# Designing a minibinder against a Spirochaetota macro domain-containing protein

The target is a macro domain-containing protein from Spirochaetota.

Target sequence: MIEIIQGNLLKQPAEVLVNPINADIIYDKGIPFFIKKIGGDEIEKEAVKYFPAKLGDVFVTKAGALQAKYVIHIVNRQFSKRTSYVLLQKSMCRVFEKAADLNVKDMAIPPIYNRFSPEITARILTDALQESFSLYPKLKNIRIYIVIFDREAYQIFYHVFKNSFPDLVKDIQSQ

Starting binder sequence: SVRDKVLRKLAKLTLEQDPAFKAYHDAFKAQHGNDPALDSDAAILQIYRRYARQKGIPVDDDD

The two are predicted to dock like this:
Amino acid sequence: MIEIIQGNLLKQPAEVLVNPINADIIYDKGIPFFIKKIGGDEIEKEAVKYFPAKLGDVFVTKAGALQAKYVIHIVNRQFSKRTSYVLLQKSMCRVFEKAADLNVKDMAIPPIYNRFSPEITARILTDALQESFSLYPKLKNIRIYIVIFDREAYQIFYHVFKNSFPDLVKDIQSQ
Amino acid sequence: SVRDKVLRKLAKLTLEQDPAFKAYHDAFKAQHGNDPALDSDAAILQIYRRYARQKGIPVDDDD
């Protein structure tokens, strides 16, 4: 099951949190900053063992004081290296592979932005997830939360995901 | 890119000329088992970018 949520990633209970990180492995702004602030320094200390990192790398750390068991880090930015649709898609497939191997019940994923519109960012993620369902059957037993802070981006992600996975995406309840 | 190659050379010169960065690079290598890959020009630039960002020194943005 897939659920699109408007909210704060760091407040979404899940056994895995996905963290977009730079290739320098520095937790100085954005989601990485809050992961370090809430989860503690041990996350960064474990992550630095994967240095030197490059665009497209995916690695797993423990989650420190976060509510999760694991953080899956995806290197989505690097100085002097351009990302592409296909590179981000393949990197997200590696994120889903890691999640399937960890035997967790759920995971929370933010938009993985880099130079693409929210619609294209959502399509990269749905393409990766569709490919990953094919490659990693255990992934279908994992509840997936897509957590978006911005209201307009949330609506775009919901429609893209509902179009790609009409039977898996939880409907928005009208009240 | 040409800018990446220029910045790698500058980071290597900084390593030779700035004792604070040299100490940082030596400590960073020691924490990673003195992996010889950390002496490459690409790695020296990457380690310099960590050093600079932690000290609030401006660096080029990620792409």

Nothing here is measured at the bench; all structures and effects on binding are computed predictions.

## Binder helix 3 and the surface around target Phe51

Step 1 checks Q46A/R50Q in silico, and it looks like a large downgrade from the starting design. Binder Gln46 originally hydrogen-bonds to the backbone of target Ala23 and Ala53, and binder Arg50 to that of Asp24 and Ile25; both also rest against target Phe51. The variant cannot be placed reliably. Alanine has no side-chain hydrogen bonds to offer, and glutamine lacks arginine's reach and charge, so either loss could matter.

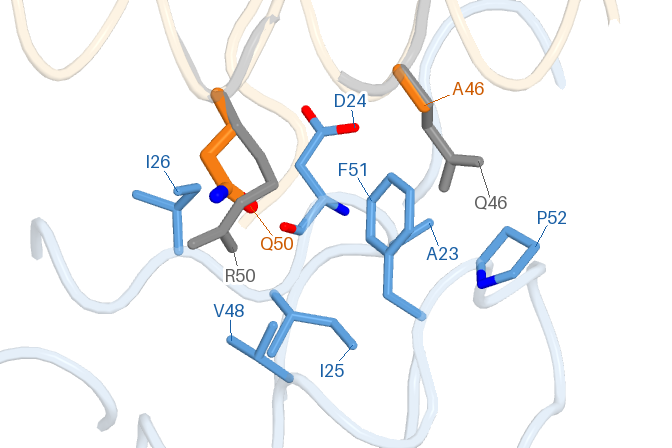
Q46A/R50Q laid onto the earlier pose near target Ala23, Asp24, Ile25 and Phe51, with old side chains gray, new ones orange and target residues blue. Here and below, any dashes link polar atoms that lie close in one sampled model; the text counts only contacts that most of the models share.

In step 2, Q46Y/R50H makes the predicted interaction far weaker relative to the starting design, which remains the current lead. Again no dependable pose emerges. Rings could in principle pack against target Phe51, but these probably cannot reproduce the backbone hydrogen bonds of the flexible original pair.

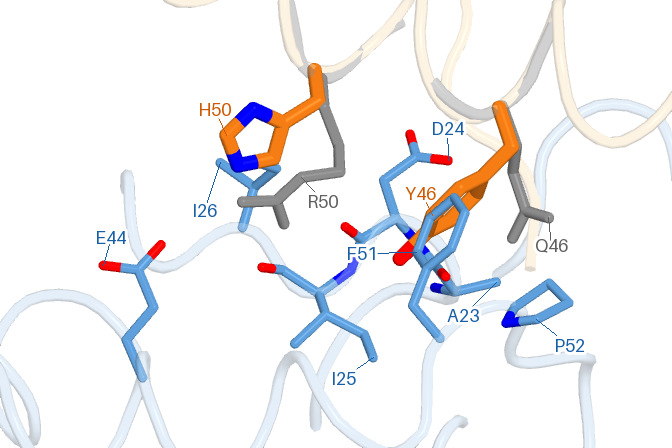
Q46Y/R50H laid onto the earlier pose near target Ala23, Asp24, Ile25, Glu44 and Phe51.

The K9E/H32L/D35N variant of step 3 shows improved binding in the model and becomes the current lead. In binder helix 2, His32 gives up a hydrogen bond to the backbone of target Val48, and Leu32 lies against target Phe51 instead. Binder Ala37 gains target Pro52, while binder Phe28 loses target Val48. Binder positions 9 and 35 make no lasting contact before or after, so added hydrophobic cover for Phe51 is a plausible explanation, though H32L is not tested alone.

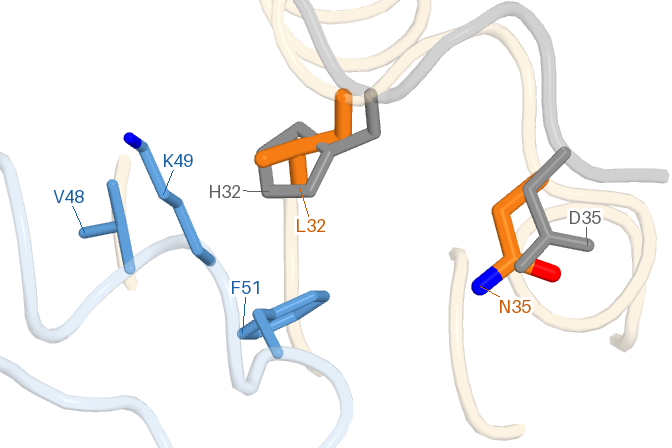
H32L and D35N with target Val48, Lys49 and Phe51.

With the current lead as the baseline, Q46N/D60A in step 4 lowers predicted affinity. Binder Asn46 still meets target Phe51 but loses the backbone hydrogen bonds to Ala23 and Ala53, presumably because it is a methylene shorter. In the binder's C-terminal tail, Ala60 touches target Phe79 as Asp60 did. Gains elsewhere, including a salt bridge from binder Arg50 to target Glu44, do not compensate. The contacts point toward position 46 without isolating it.

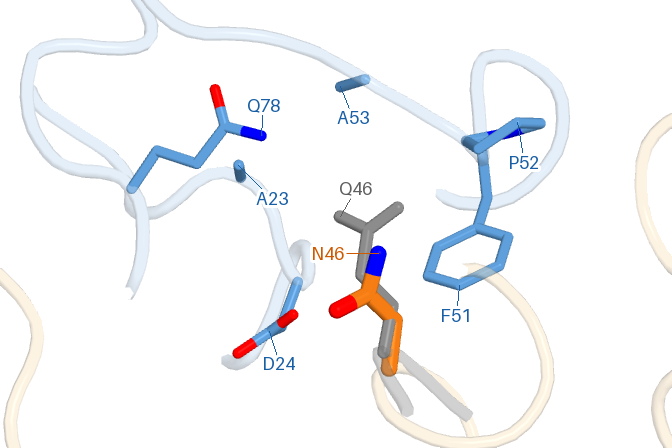
Q46N with target Ala23, Asp24, Phe51, Pro52, Ala53 and Gln78.

## Around target Phe79 and Asp24

In step 5, one would expect the L7F variant to bind about as tightly as the current lead, and it is not kept. Leucine and phenylalanine both reach target Phe79 from binder helix 1, and binder Arg3 replaces Asp4 against that ring. An aromatic partner seems to offer no advantage here.

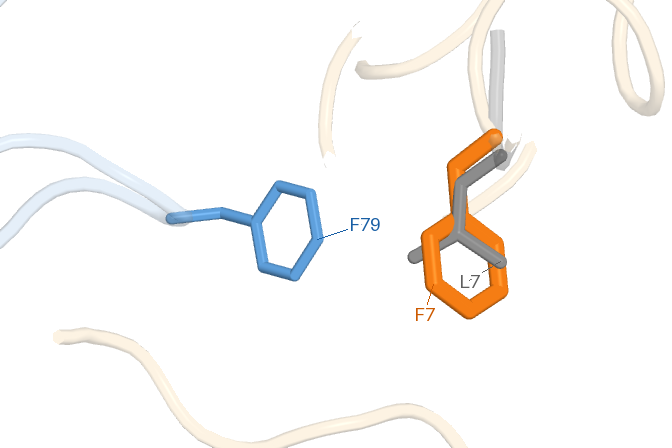
L7F beside target Phe79.

Step 6 checks R49M/R50F in silico, and it looks like a downgrade. In the current lead, binder Arg49 forms a salt bridge with target Asp24 and leans on Phe79, while binder Arg50 holds the target backbone. The variant adopts a different pose, with binder Met49 making no stable contact and binder Phe50 lying on target Gly30 and Phe34. The arginines' polar contacts likely help specify where the binder sits.

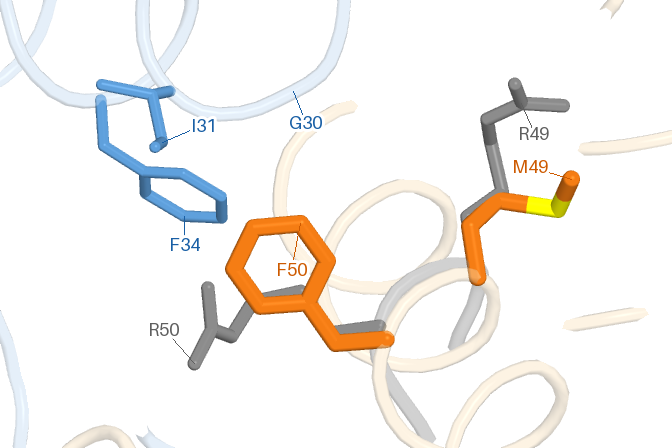
R49M/R50F with the old binder laid onto the new pose, near target Gly30, Ile31 and Phe34.

Relative to the current lead, R3K/D62Y in step 7 makes the modelled interaction stronger, and both substitutions carry forward. In the binder tail, Asp62 sat near the like charge of target Asp24. Tyr62 gives up a hydrogen bond to the target Phe79 backbone but forms new ones to target Asn22 and Asp24, nestling among these and Arg77, Gln78 and Phe79. Binder position 3 has no persistent contact either way, so relieved repulsion and fuller packing at 62 are the likely, though unisolated, cause.

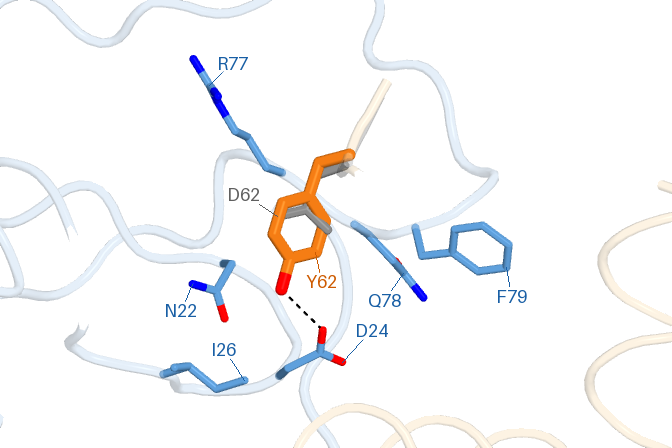
D62Y among target Asn22, Asp24, Ile26, Arg77, Gln78 and Phe79.

The F28E/D60Y variant of step 8 shows greatly reduced predicted binding. Binder Phe28 had covered target Val48 and Phe51, and binder Asp60 had touched target Phe79; the variant has no trustworthy pose to compare. A carboxylate on a hydrophobic patch may be costly, and tyrosine may crowd the tail, but the effects cannot be separated.

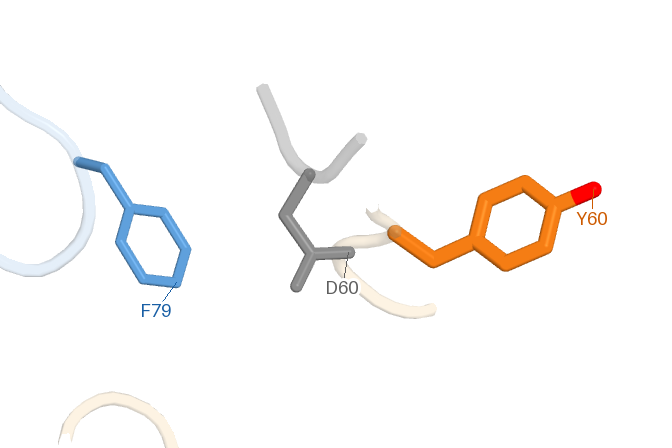
D60Y laid onto the earlier pose beside target Phe79.

Against the current lead, A43I/Y62F in step 9 lowers computed affinity. In binder helix 3, Ile43 packs against target Phe51 and Pro52, which alanine only grazed. Binder Phe62, however, loses the hydrogen bonds to target Asn22 and Asp24 and retains only Arg77. This suggests that the tyrosine hydroxyl seats the ring, although Ile43 may carry its own cost, since binder Ala37 loses target Pro52.

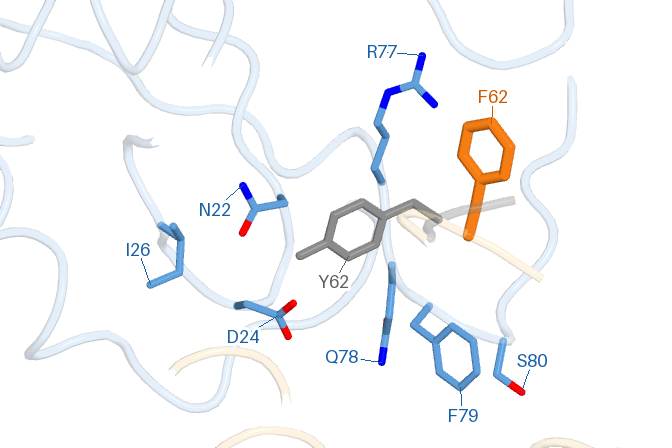
Y62F with target Asn22, Asp24, Arg77, Gln78 and Phe79.

In step 10, one would expect the R49Y variant to bind far more weakly than the current lead. Binder Tyr49 still packs against target Asp24 and Phe79, but the salt bridge to Asp24 is gone. Binder Ser1 and Asp4 also let go of target Ser80, and binder Leu45 of target Phe79. This single substitution isolates position 49 and suggests that packing cannot stand in for its positive charge.

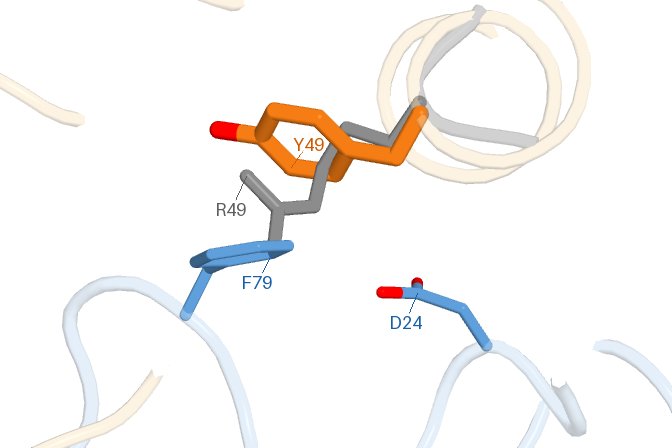
R49Y with target Asp24 and Phe79.

Step 11 checks D60P in silico; it looks like an upgrade and becomes the current lead. Binder Pro60 touches target Phe79 as aspartate did. Binder Arg50 regains packing against target Asp24, although binder Arg53 comes near the like charge of target Lys29. Proline may stiffen the tail and give the aromatic ring a better, nonpolar neighbour.

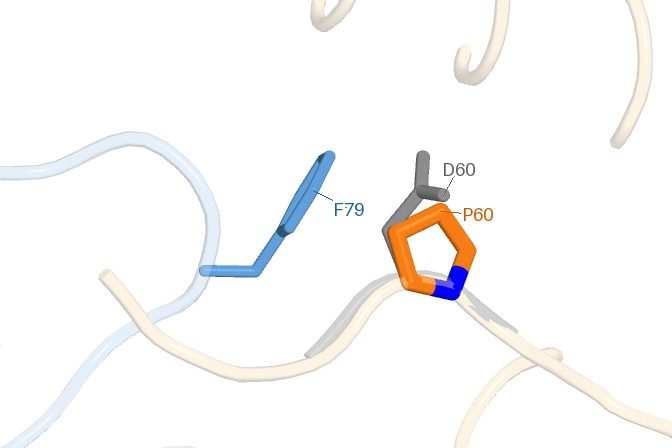
D60P beside target Phe79.

## The hydrophobic patches and their neighbours

Relative to the current lead, L32Q/L38I/R53E in step 12 makes the predicted interaction far weaker. Binder Leu32 had lain against target Val48, Lys49 and Phe51, binder loop residue Leu38 against target Phe51 and Pro52, and binder Arg53 had paired with target Asp28. The variant settles into no convincing pose. Glutamate would be expected to repel Asp28, and the other substitutions may disturb the cover over Phe51, but their shares are unknown.

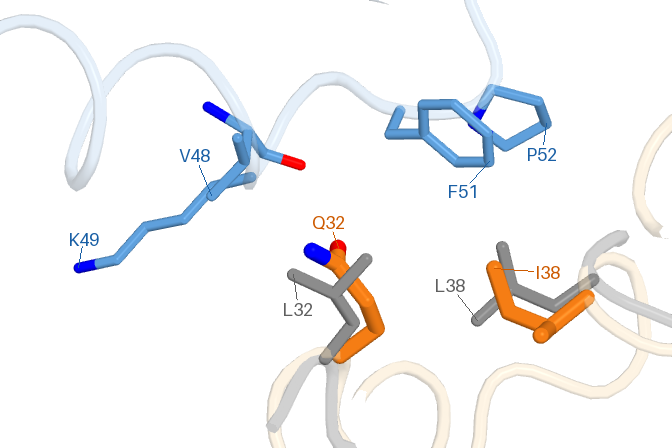
L32Q and L38I laid onto the earlier pose near target Val48, Lys49, Phe51 and Pro52.

The L7M/L45M variant of step 13 shows improved modelled binding and is carried forward. From binder helices 1 and 3, both methionines contact target Phe79, as the leucines did. Binder Arg50 gains a salt bridge with target Glu44, while binder Asp4 leaves target Ser80. Flexible, unbranched side chains may fit the ring more closely, but the contacts do not reveal which substitution matters.

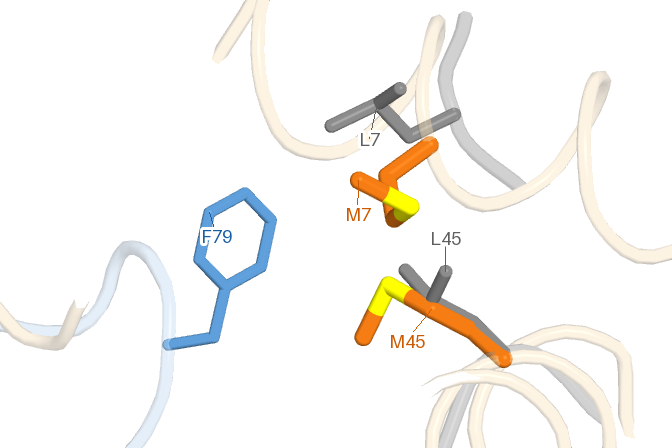
L7M/L45M around target Phe79.

## The charged edges near target Asp28, Lys29 and Lys81

With the current lead as the reference, A42E/R53K in step 14 keeps predicted affinity near baseline and is not adopted. In binder helix 3, Glu42 adds a hydrogen bond to target Gln78 where alanine had no lasting contact. Binder Lys53 preserves the packing against target Ile26 and the salt bridge to Asp28, without the close approach to Lys29. The new hydrogen bond may only repay the cost of shedding water.

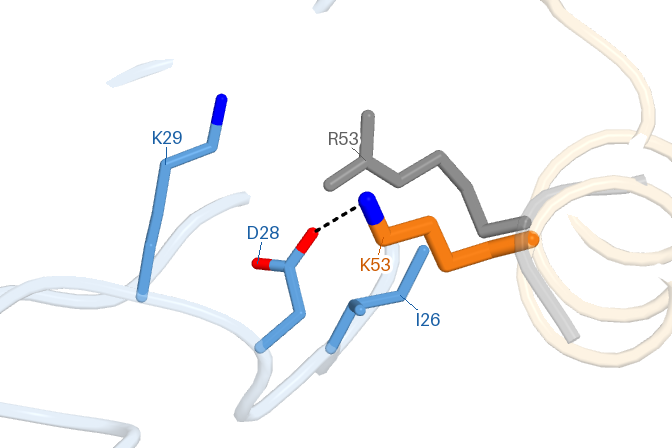
R53K with target Ile26, Asp28 and Lys29.

In step 15, one would expect the R8I variant to bind about as tightly as the current lead, which stays unchanged. Neither side chain at this binder helix 1 position engages the target consistently. Binder Asp4 picks up a hydrogen bond to target Ser80 and a salt bridge to Lys81, with no evident predicted benefit.

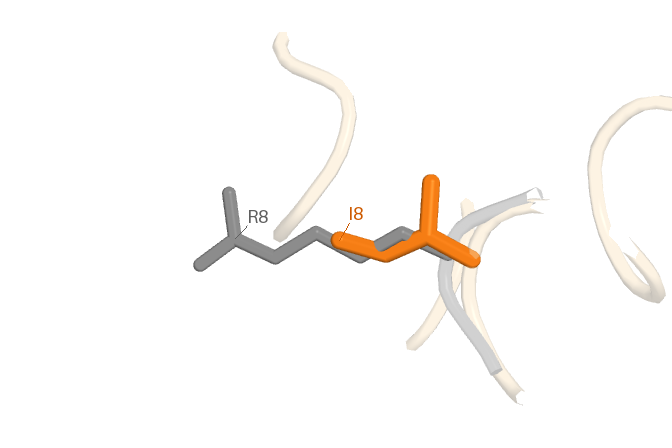
R8I, with no target residue close enough to be drawn.

Step 16 checks A42E/I47V/R53K in silico; it looks like a wash and is set aside. Binder Glu42 now both hydrogen-bonds to target Gln78 and pairs with Lys81. Binder Val47 keeps isoleucine's contact with target Phe51, and binder Lys53 keeps arginine's with target Ile26 and Asp28. The resemblance to step 14 suggests that position 47 tolerates a smaller hydrophobic side chain.

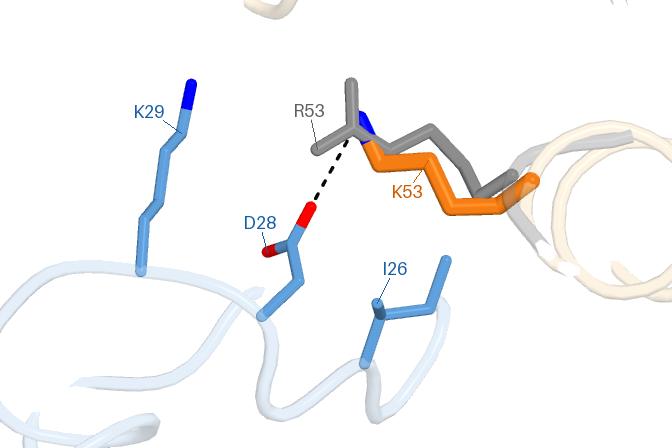
R53K near target Ile26, Asp28 and Lys29.

Relative to the current lead, D61Q in step 17 makes the computed interaction weaker. In the binder tail, Asp61 forms a salt bridge with target Lys29, whereas Gln61 offers only a hydrogen bond. The bridge from binder Arg50 to target Glu44 also disappears. The negative charge at 61 seems useful, perhaps as a tether for the tail.

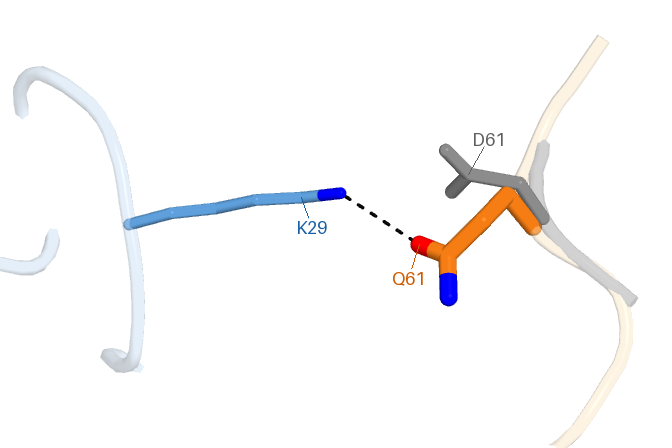
D61Q beside target Lys29.

The N34G/R53K variant of step 18 shows reduced predicted binding and is dropped. Binder loop position 34 has no stable target contact in either form, and binder Lys53 again holds target Ile26 and Asp28, but binder Leu32 loses target Phe51. Glycine may loosen the loop after helix 2. Alternatively, R53K may carry a cost that Glu42 masked in steps 14 and 16.

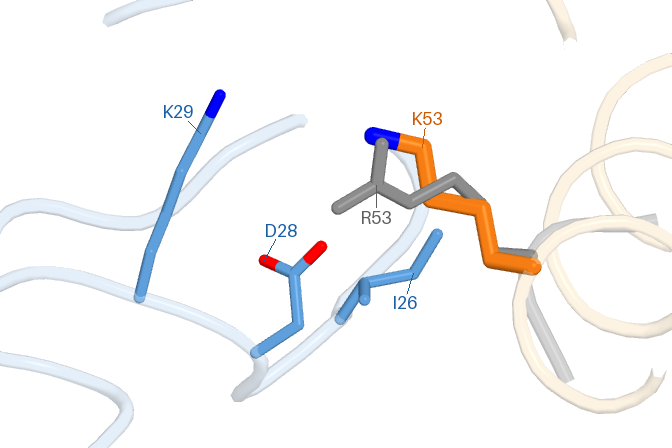
R53K alongside target Ile26, Asp28 and Lys29.

## The whole interface

The best design overall comes from step 13. It carries R3K/L7M/K9E/H32L/D35N/L45M/D60P/D62Y and is predicted to bind far better than the starting design.

Final binder sequence: SVKDKVMRELAKLTLEQDPAFKAYHDAFKAQLGNNPALDSDAAIMQIYRRYARQKGIPVPDYD

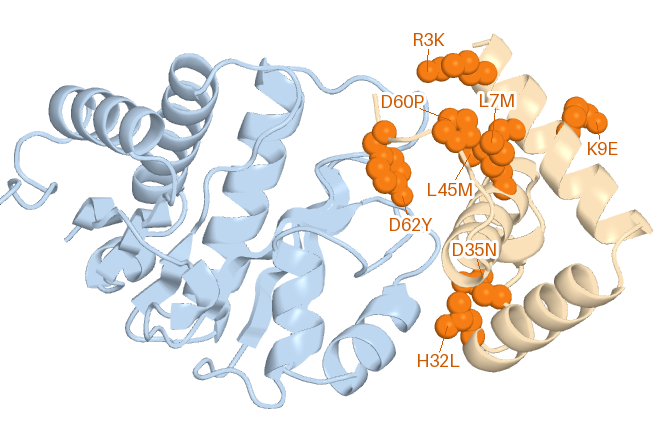
The whole final complex, with the target pale blue, the binder pale orange and side chains that differ from the start as orange spheres.

The predictions favor a polar centre on binder helix 3: Gln46 and Arg50 to reach the target backbone, Arg49 to pair with target Asp24, and a positive side chain at 53 facing target Asp28. Around it they favor hydrophobic cover, with binder Phe28, Leu32, Leu38 and Ile47 on target Phe51, and binder Met7, Met45 and Pro60 on target Phe79. In the binder tail, they favor Asp61 opposite target Lys29, and Tyr62 with its hydrogen bonds to target Asn22 and Asp24.

They disfavor shortening the central polar side chains or exchanging them for hydrophobic or aromatic ones, and removing the charge at binder position 49 or 61. On the less direct evidence of combined substitutions, they also argue against acidic residues at binder positions 28, 53 and 62, and against losing the Tyr62 hydroxyl. Extra polar contacts from binder positions 4 and 42 to the edge of the site bring no clear predicted gain.